# Mutational analysis of a minibinder against a Clostridium colicin immunity protein

The surface covered by the binder is formed by helices and adjoining loops of a colicin immunity protein from Clostridium, where hydrophobic side chains lie among polar and acidic ones. The target sequence may represent a single domain of that protein.

Target sequence: MNNKLSREELIDLVNIIMNSGVDSKTGKEYTDSEVIRMVQIFESNITSPDGSDLIFYPDLCGLKIDASAEEIVDAGLNYKAGENN

Starting design, a helical minibinder of 92 residues: NSEDEKEIEAIREILDEIREEIIETYNYYKENFGDDEEVQRLLQQLLQLLSKKIVIEAITDPEKARRERERMEERFEEIVENLEEAERRIEQ

All structures and binding outcomes described here were computed, not measured. Each step introduced mutations into the parent, the best design up to that point, and compared the result with it. The starting design had no reliably predicted position on the target.

## 1. Ser51→Leu and Arg71→Glu

The binder mutations Ser51→Leu, in helix 2, and Arg71→Glu, in helix 3, were together computed to be unfavorable. One replaced a small hydroxyl side chain with a larger hydrocarbon, and the other reversed a charge. Neither design docked convincingly, so contacts could not explain the difference, and the parent was retained.

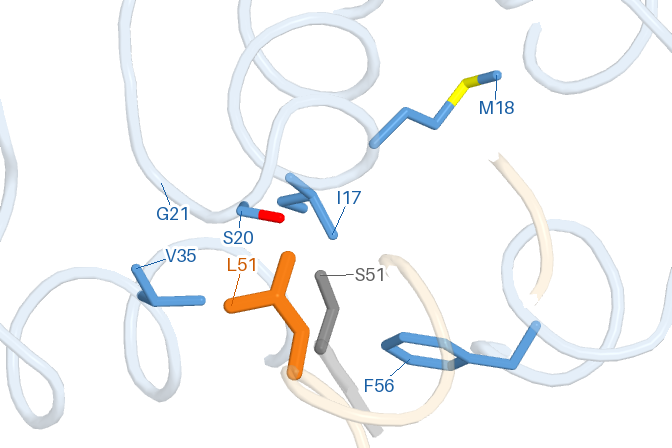
Ser51→Leu is shown with target residues including Ile17, Met18 and Phe56, with the old side chain gray, the new one orange and the target's residues blue, as in all close-ups. Throughout, dashed lines are the polar contacts of just the one model drawn; the text counts only contacts that most of the models share.

## 2. Leu49→Tyr

With Leu49→Tyr in helix 2, predicted affinity decreased. The aromatic replacement left the binding mode unresolved, with no dependable contacts to interpret, and was discarded.

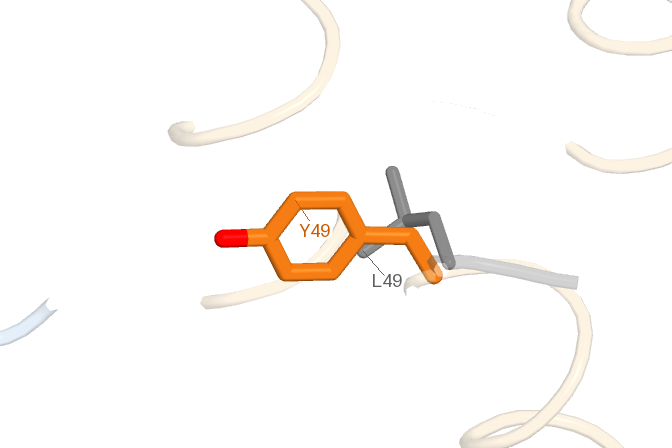
Leu49→Tyr is shown with the old binder superimposed on the new pose and no target residue near enough to draw.

## 3. Leu49→Ala and Arg71→Gln

The combination of Leu49→Ala and Arg71→Gln underperformed the parent in silico. Shortening the leucine and neutralizing the arginine produced no credible complex, and their effects could not be separated. Neither was kept.

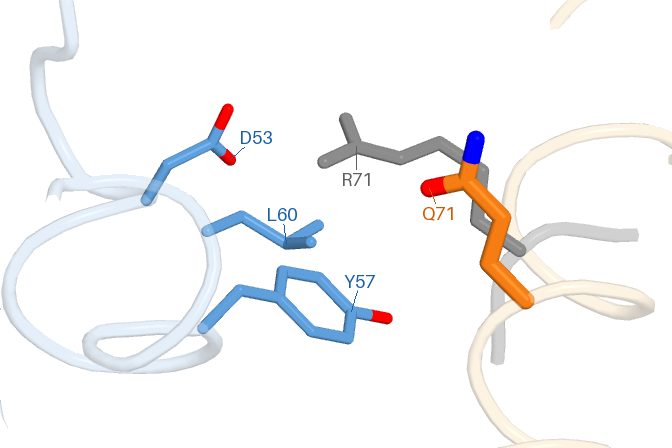
Arg71→Gln is shown with target Asp53, Tyr57 and Leu60.

## 4. Ser51→Glu and Lys52→Asn

A variant carrying Ser51→Glu and Lys52→Asn was inferior by the score and was rejected. Both mutations made helix 2 more negative, which might suit an acidic target poorly, but the placement remained too uncertain to support that inference.

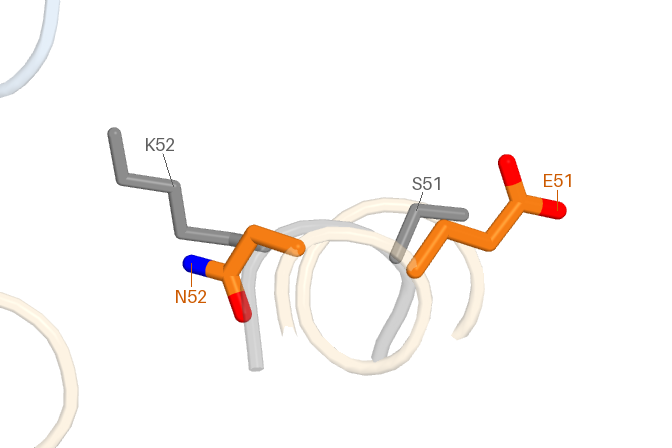
Ser51→Glu and Lys52→Asn are shown with the old binder overlaid on the new pose and no target residue in drawing range.

## 5. Gln48→Ala

On introduction of Gln48→Ala in helix 2, predicted affinity increased sharply, and the variant became the parent. A well-defined complex appeared for the first time. Binder Ala48 rested against target Met18, and their backbones formed a hydrogen bond. Such a bond requires the main chains to approach closely, which a methyl group plausibly allowed more readily than the longer glutamine.

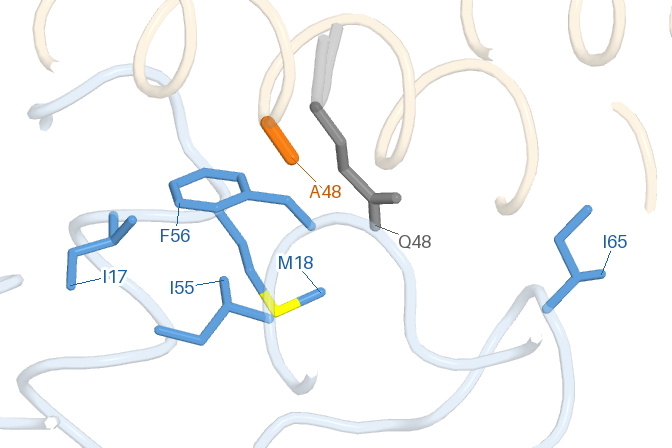
Gln48→Ala is shown with target Ile17, Met18, Ile55, Phe56 and Ile65.

## 6. Ala48→Met

Ala48→Met was computed to be strongly unfavorable, and alanine was retained. The methionine touched target Met18 and also reached Phe56, but the backbone hydrogen bond disappeared. Binder Leu47 and Leu50 lost their respective contacts with target Asn19 and Ser20. Binder Glu57 no longer lay near the like-charged target Asp32, a relief that evidently did not compensate. The longer side chain probably held helix 2 away from the target loop.

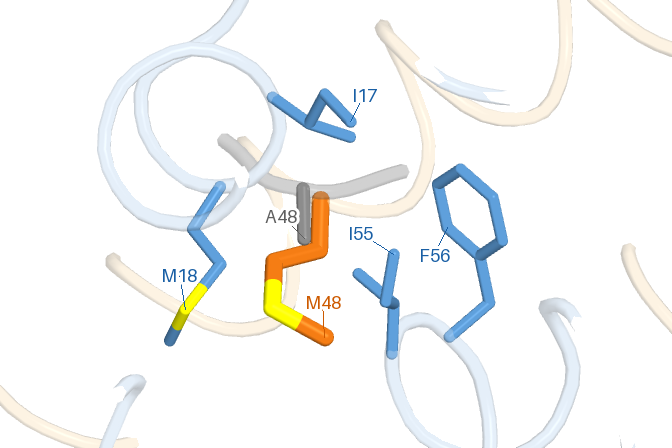
Ala48→Met is shown with target Ile17, Met18, Ile55 and Phe56.

## 7. Ala48→Gln and Ile54→Thr

Pairing Ala48→Gln with Ile54→Thr gave a design that underperformed by a wide margin in silico and was dropped. In the parent, binder Ala48 had engaged target Met18, while Ile54 lay against target Asp32 and Ile36. The variant had no reliable binding mode. This resembled the earlier Gln48 designs, although a contribution from threonine could not be excluded.

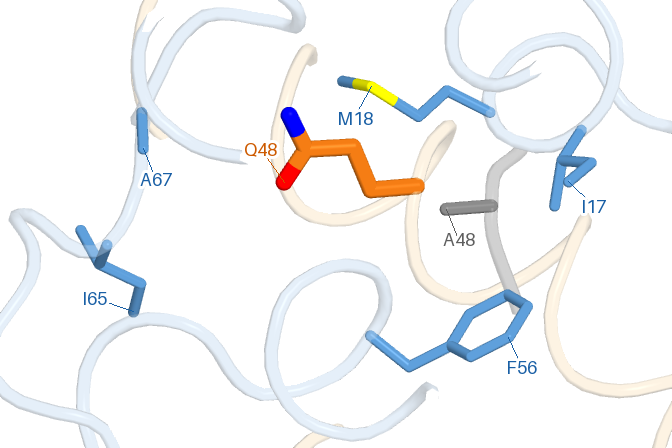
Ala48→Gln is shown with target residues including Ile17, Met18 and Phe56.

## 8. Val55→Trp

Val55→Trp, in helix 2, was expected to reduce affinity. The valine had contacted target Val39, whereas tryptophan spread across Ile36, Val39, Gln40 and Phe56. Broader contact thus brought no predicted benefit, perhaps because the rigid indole fitted poorly between the helices. Valine stayed in the parent.

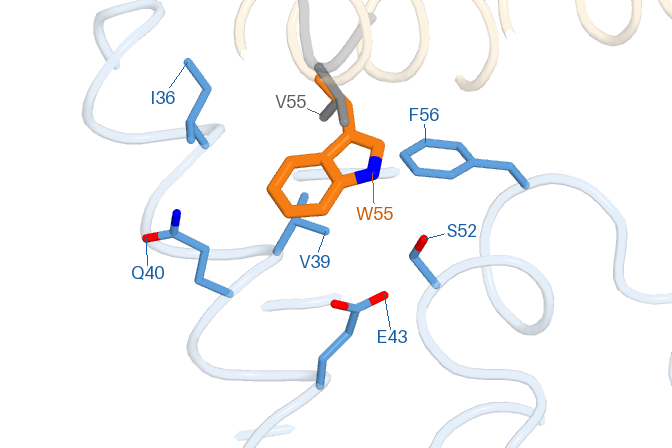
Val55→Trp is shown with target residues including Ile36, Val39, Gln40 and Phe56.

## 9. Ile56→Val and Ala65→Lys

The design bearing Ile56→Val in helix 2 and Ala65→Lys in helix 3 outperformed the parent in silico, and both mutations were carried forward. Neither binder position touched the target consistently before or after, so contacts did not explain the gain. Altered packing within the binder, or added positive charge for an acidic target, may have contributed.

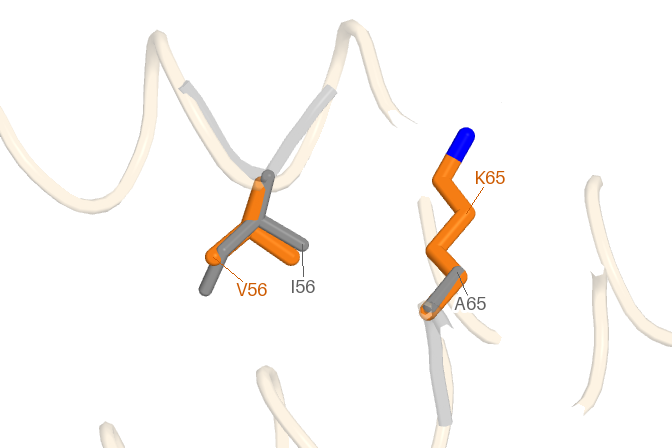
Ile56→Val and Ala65→Lys are shown with no target residue close enough to draw.

## 10. Leu50→Tyr and Glu68→Ser

When Leu50→Tyr and Glu68→Ser were combined, predicted affinity decreased substantially, and the parent was kept. Tyrosine preserved the leucine's contact with target Ser20, while serine, in helix 3, gave up the glutamate's marginal contact with target Tyr57. These modest differences did not account for so large a loss, and neither mutation could be singled out.

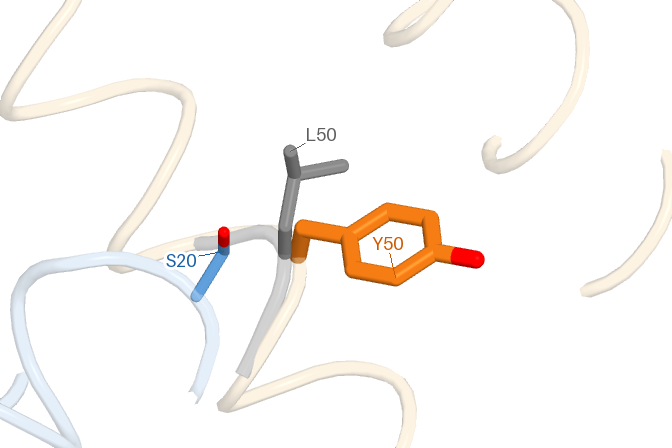
Leu50→Tyr is shown with target Ser20.

## 11. Leu47→Glu and Leu50→His

Leu47→Glu with Leu50→His was inferior by the score and was not adopted. Binder Leu47 had covered target Asn19 and Ser20; glutamate stayed against Asn19 and made a backbone hydrogen bond to Ser20. Histidine only grazed Ser20, against which Leu50 had been seated. The new bond apparently did not make up for the reduced nonpolar coverage of this loop.

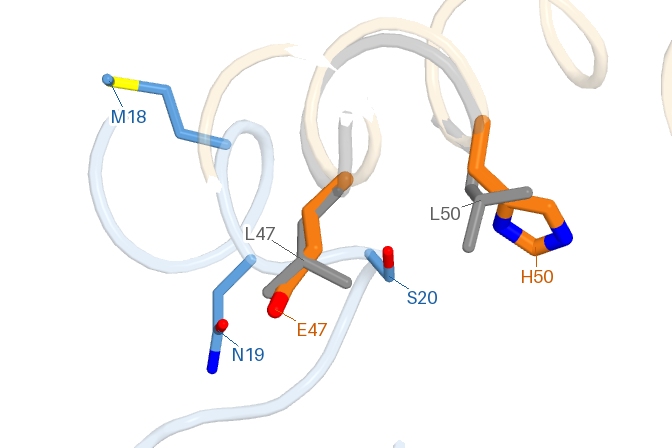
Leu47→Glu and Leu50→His are shown with target Met18, Asn19 and Ser20.

## 12. Gln44→Tyr and Ser51→Leu

Together, Gln44→Tyr and Ser51→Leu were expected to reduce affinity greatly, and both were rejected. Binder Gln44 had hydrogen-bonded to the backbone of target Met18. Binder Ser51 had bonded to the backbone of target Ile17 while fitting against Ile17 and Phe56. After mutation, the binder could no longer be placed with confidence. Leucine lacks the serine hydroxyl and may have crowded this site, but the tyrosine could also have been responsible.

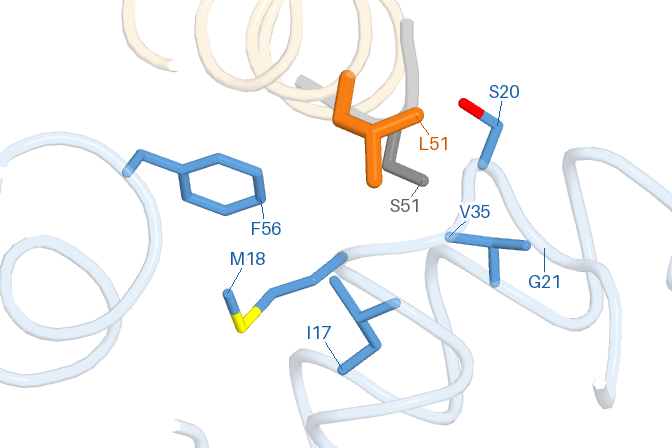
Ser51→Leu is shown with target residues including Ile17, Met18 and Phe56.

## 13. Gln44→Leu and Lys52→Leu

The helix 2 pair Gln44→Leu and Lys52→Leu was computed to be favorable and defined the new parent. Binder Leu44 lost the hydrogen bond to target Met18 and made only glancing contact, so that bond was dispensable in this combination. Binder Leu52 lay against target Phe56 and Tyr57, as lysine had. An uncharged, branched side chain may have suited those rings better, although neither mutation was tested alone.

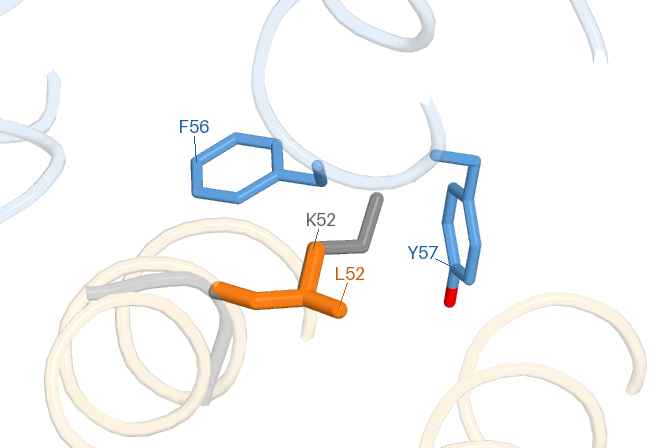
Lys52→Leu is shown with target Phe56 and Tyr57.

## 14. Ile54→Thr and Ala58→Ser

Ile54→Thr and Ala58→Ser left predicted affinity essentially unchanged, and the parent stood. Threonine kept the isoleucine's contacts with target Asp32 and Ile36 but lost Val35, while serine, like alanine, touched target Ile36. This end of helix 2 seemed to tolerate small polar groups. That tolerance also pointed to Gln48 as the likelier cause of the loss in step 7.

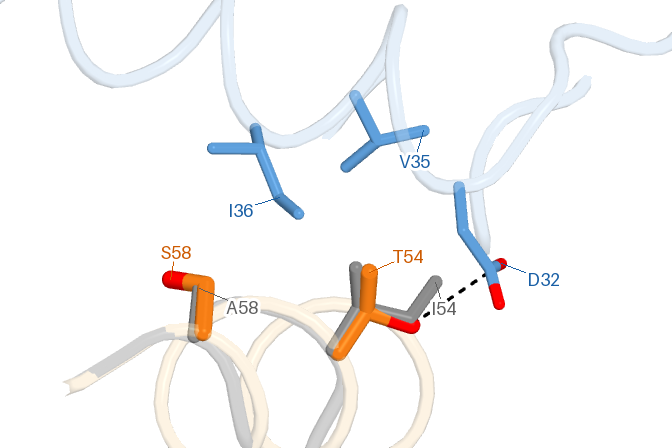
Ile54→Thr and Ala58→Ser are shown with target Asp32, Val35 and Ile36.

## 15. Leu50→Ile

The Leu50→Ile variant performed comparably to the parent in silico and did not replace it. Both isomers rested on target Ser20, suggesting that the branching of an aliphatic side chain of this size mattered little there.

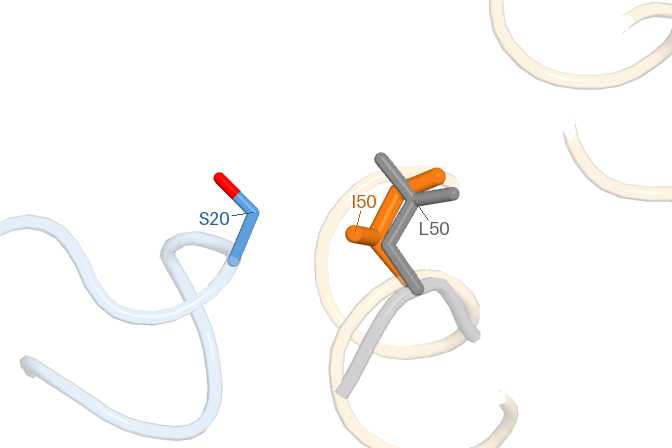
Leu50→Ile is shown with target Ser20.

## 16. Gln45→Ile and Leu52→Met

Gln45→Ile combined with Leu52→Met was markedly inferior by the score and was discarded. Each position kept its partners: target Ile65 for binder residue 45, and target Phe56 and Tyr57 for residue 52. Elsewhere, binder Leu47 lost contact with target Ser20, and binder Ile54 with target Val35. Helix 2 may have shifted, though the effect could not be assigned to either mutation.

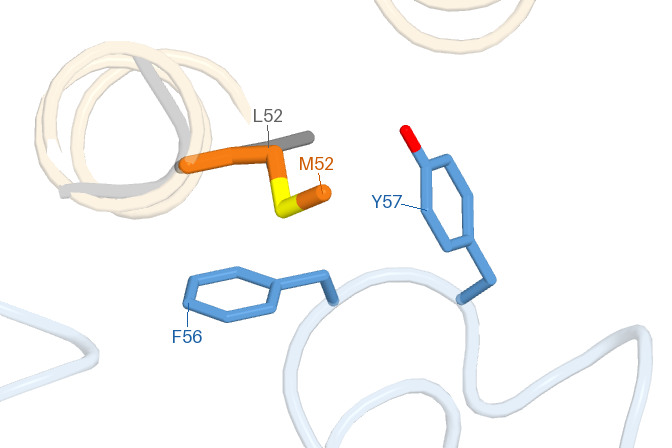
Leu52→Met is shown with target Phe56 and Tyr57.

## The resulting design

The best design overall was that of step 13, carrying Gln44→Leu, Gln48→Ala, Lys52→Leu, Ile56→Val and Ala65→Lys. It far outperformed the starting design in silico, and its interface was predicted with confidence.

Final sequence: NSEDEKEIEAIREILDEIREEIIETYNYYKENFGDDEEVQRLLLQLLALLSLKIVVEAITDPEKKRRERERMEERFEEIVENLEEAERRIEQ

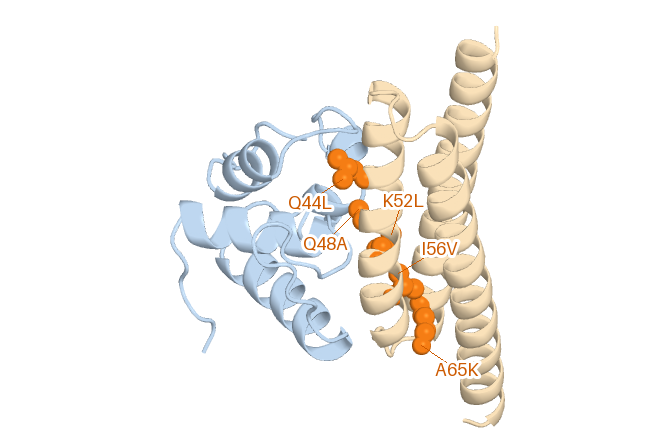
The whole final complex is shown with the target pale blue, the binder pale orange and side chains differing from the start as orange spheres.

## What the target favored in a binder

The predictions favored a helix lying close against target residues 17–20. The clearest preference was for a small side chain at binder position 48, where alanine accompanied a backbone hydrogen bond to target Met18. Nearby, binder Ser51 bonded to the backbone of target Ile17, and no variant replacing it was favored.

Around this center, the models favored medium-sized aliphatic groups on the binder: Leu47 on target Asn19 and Ser20, leucine or isoleucine at position 50 on Ser20, Leu52 on target Phe56 and Tyr57, and Val55 on target Val39 and Phe56. Binder positions 54 and 58, facing target Ile36, also accepted small polar residues, and binder Gln45 contacted target Ile65.

Helix 3 supplied charge complementarity. Binder Arg71 and Arg75 formed salt bridges with target Asp53 and Asp59, respectively, and both lay against target Tyr57, with which binder Met72 made a backbone hydrogen bond. Binder Glu68 remained near the like-charged target Asp53. None of these positions was mutated alone, so their individual value was uncertain.

The predictions argued most directly against long side chains at binder position 48 and tryptophan at 55. From paired mutations, they also cautioned against polar or aromatic replacements at 50, glutamate at 47 and larger residues at 51. Overall, they favored a close fit of compact side chains over additional contact gained through bulk.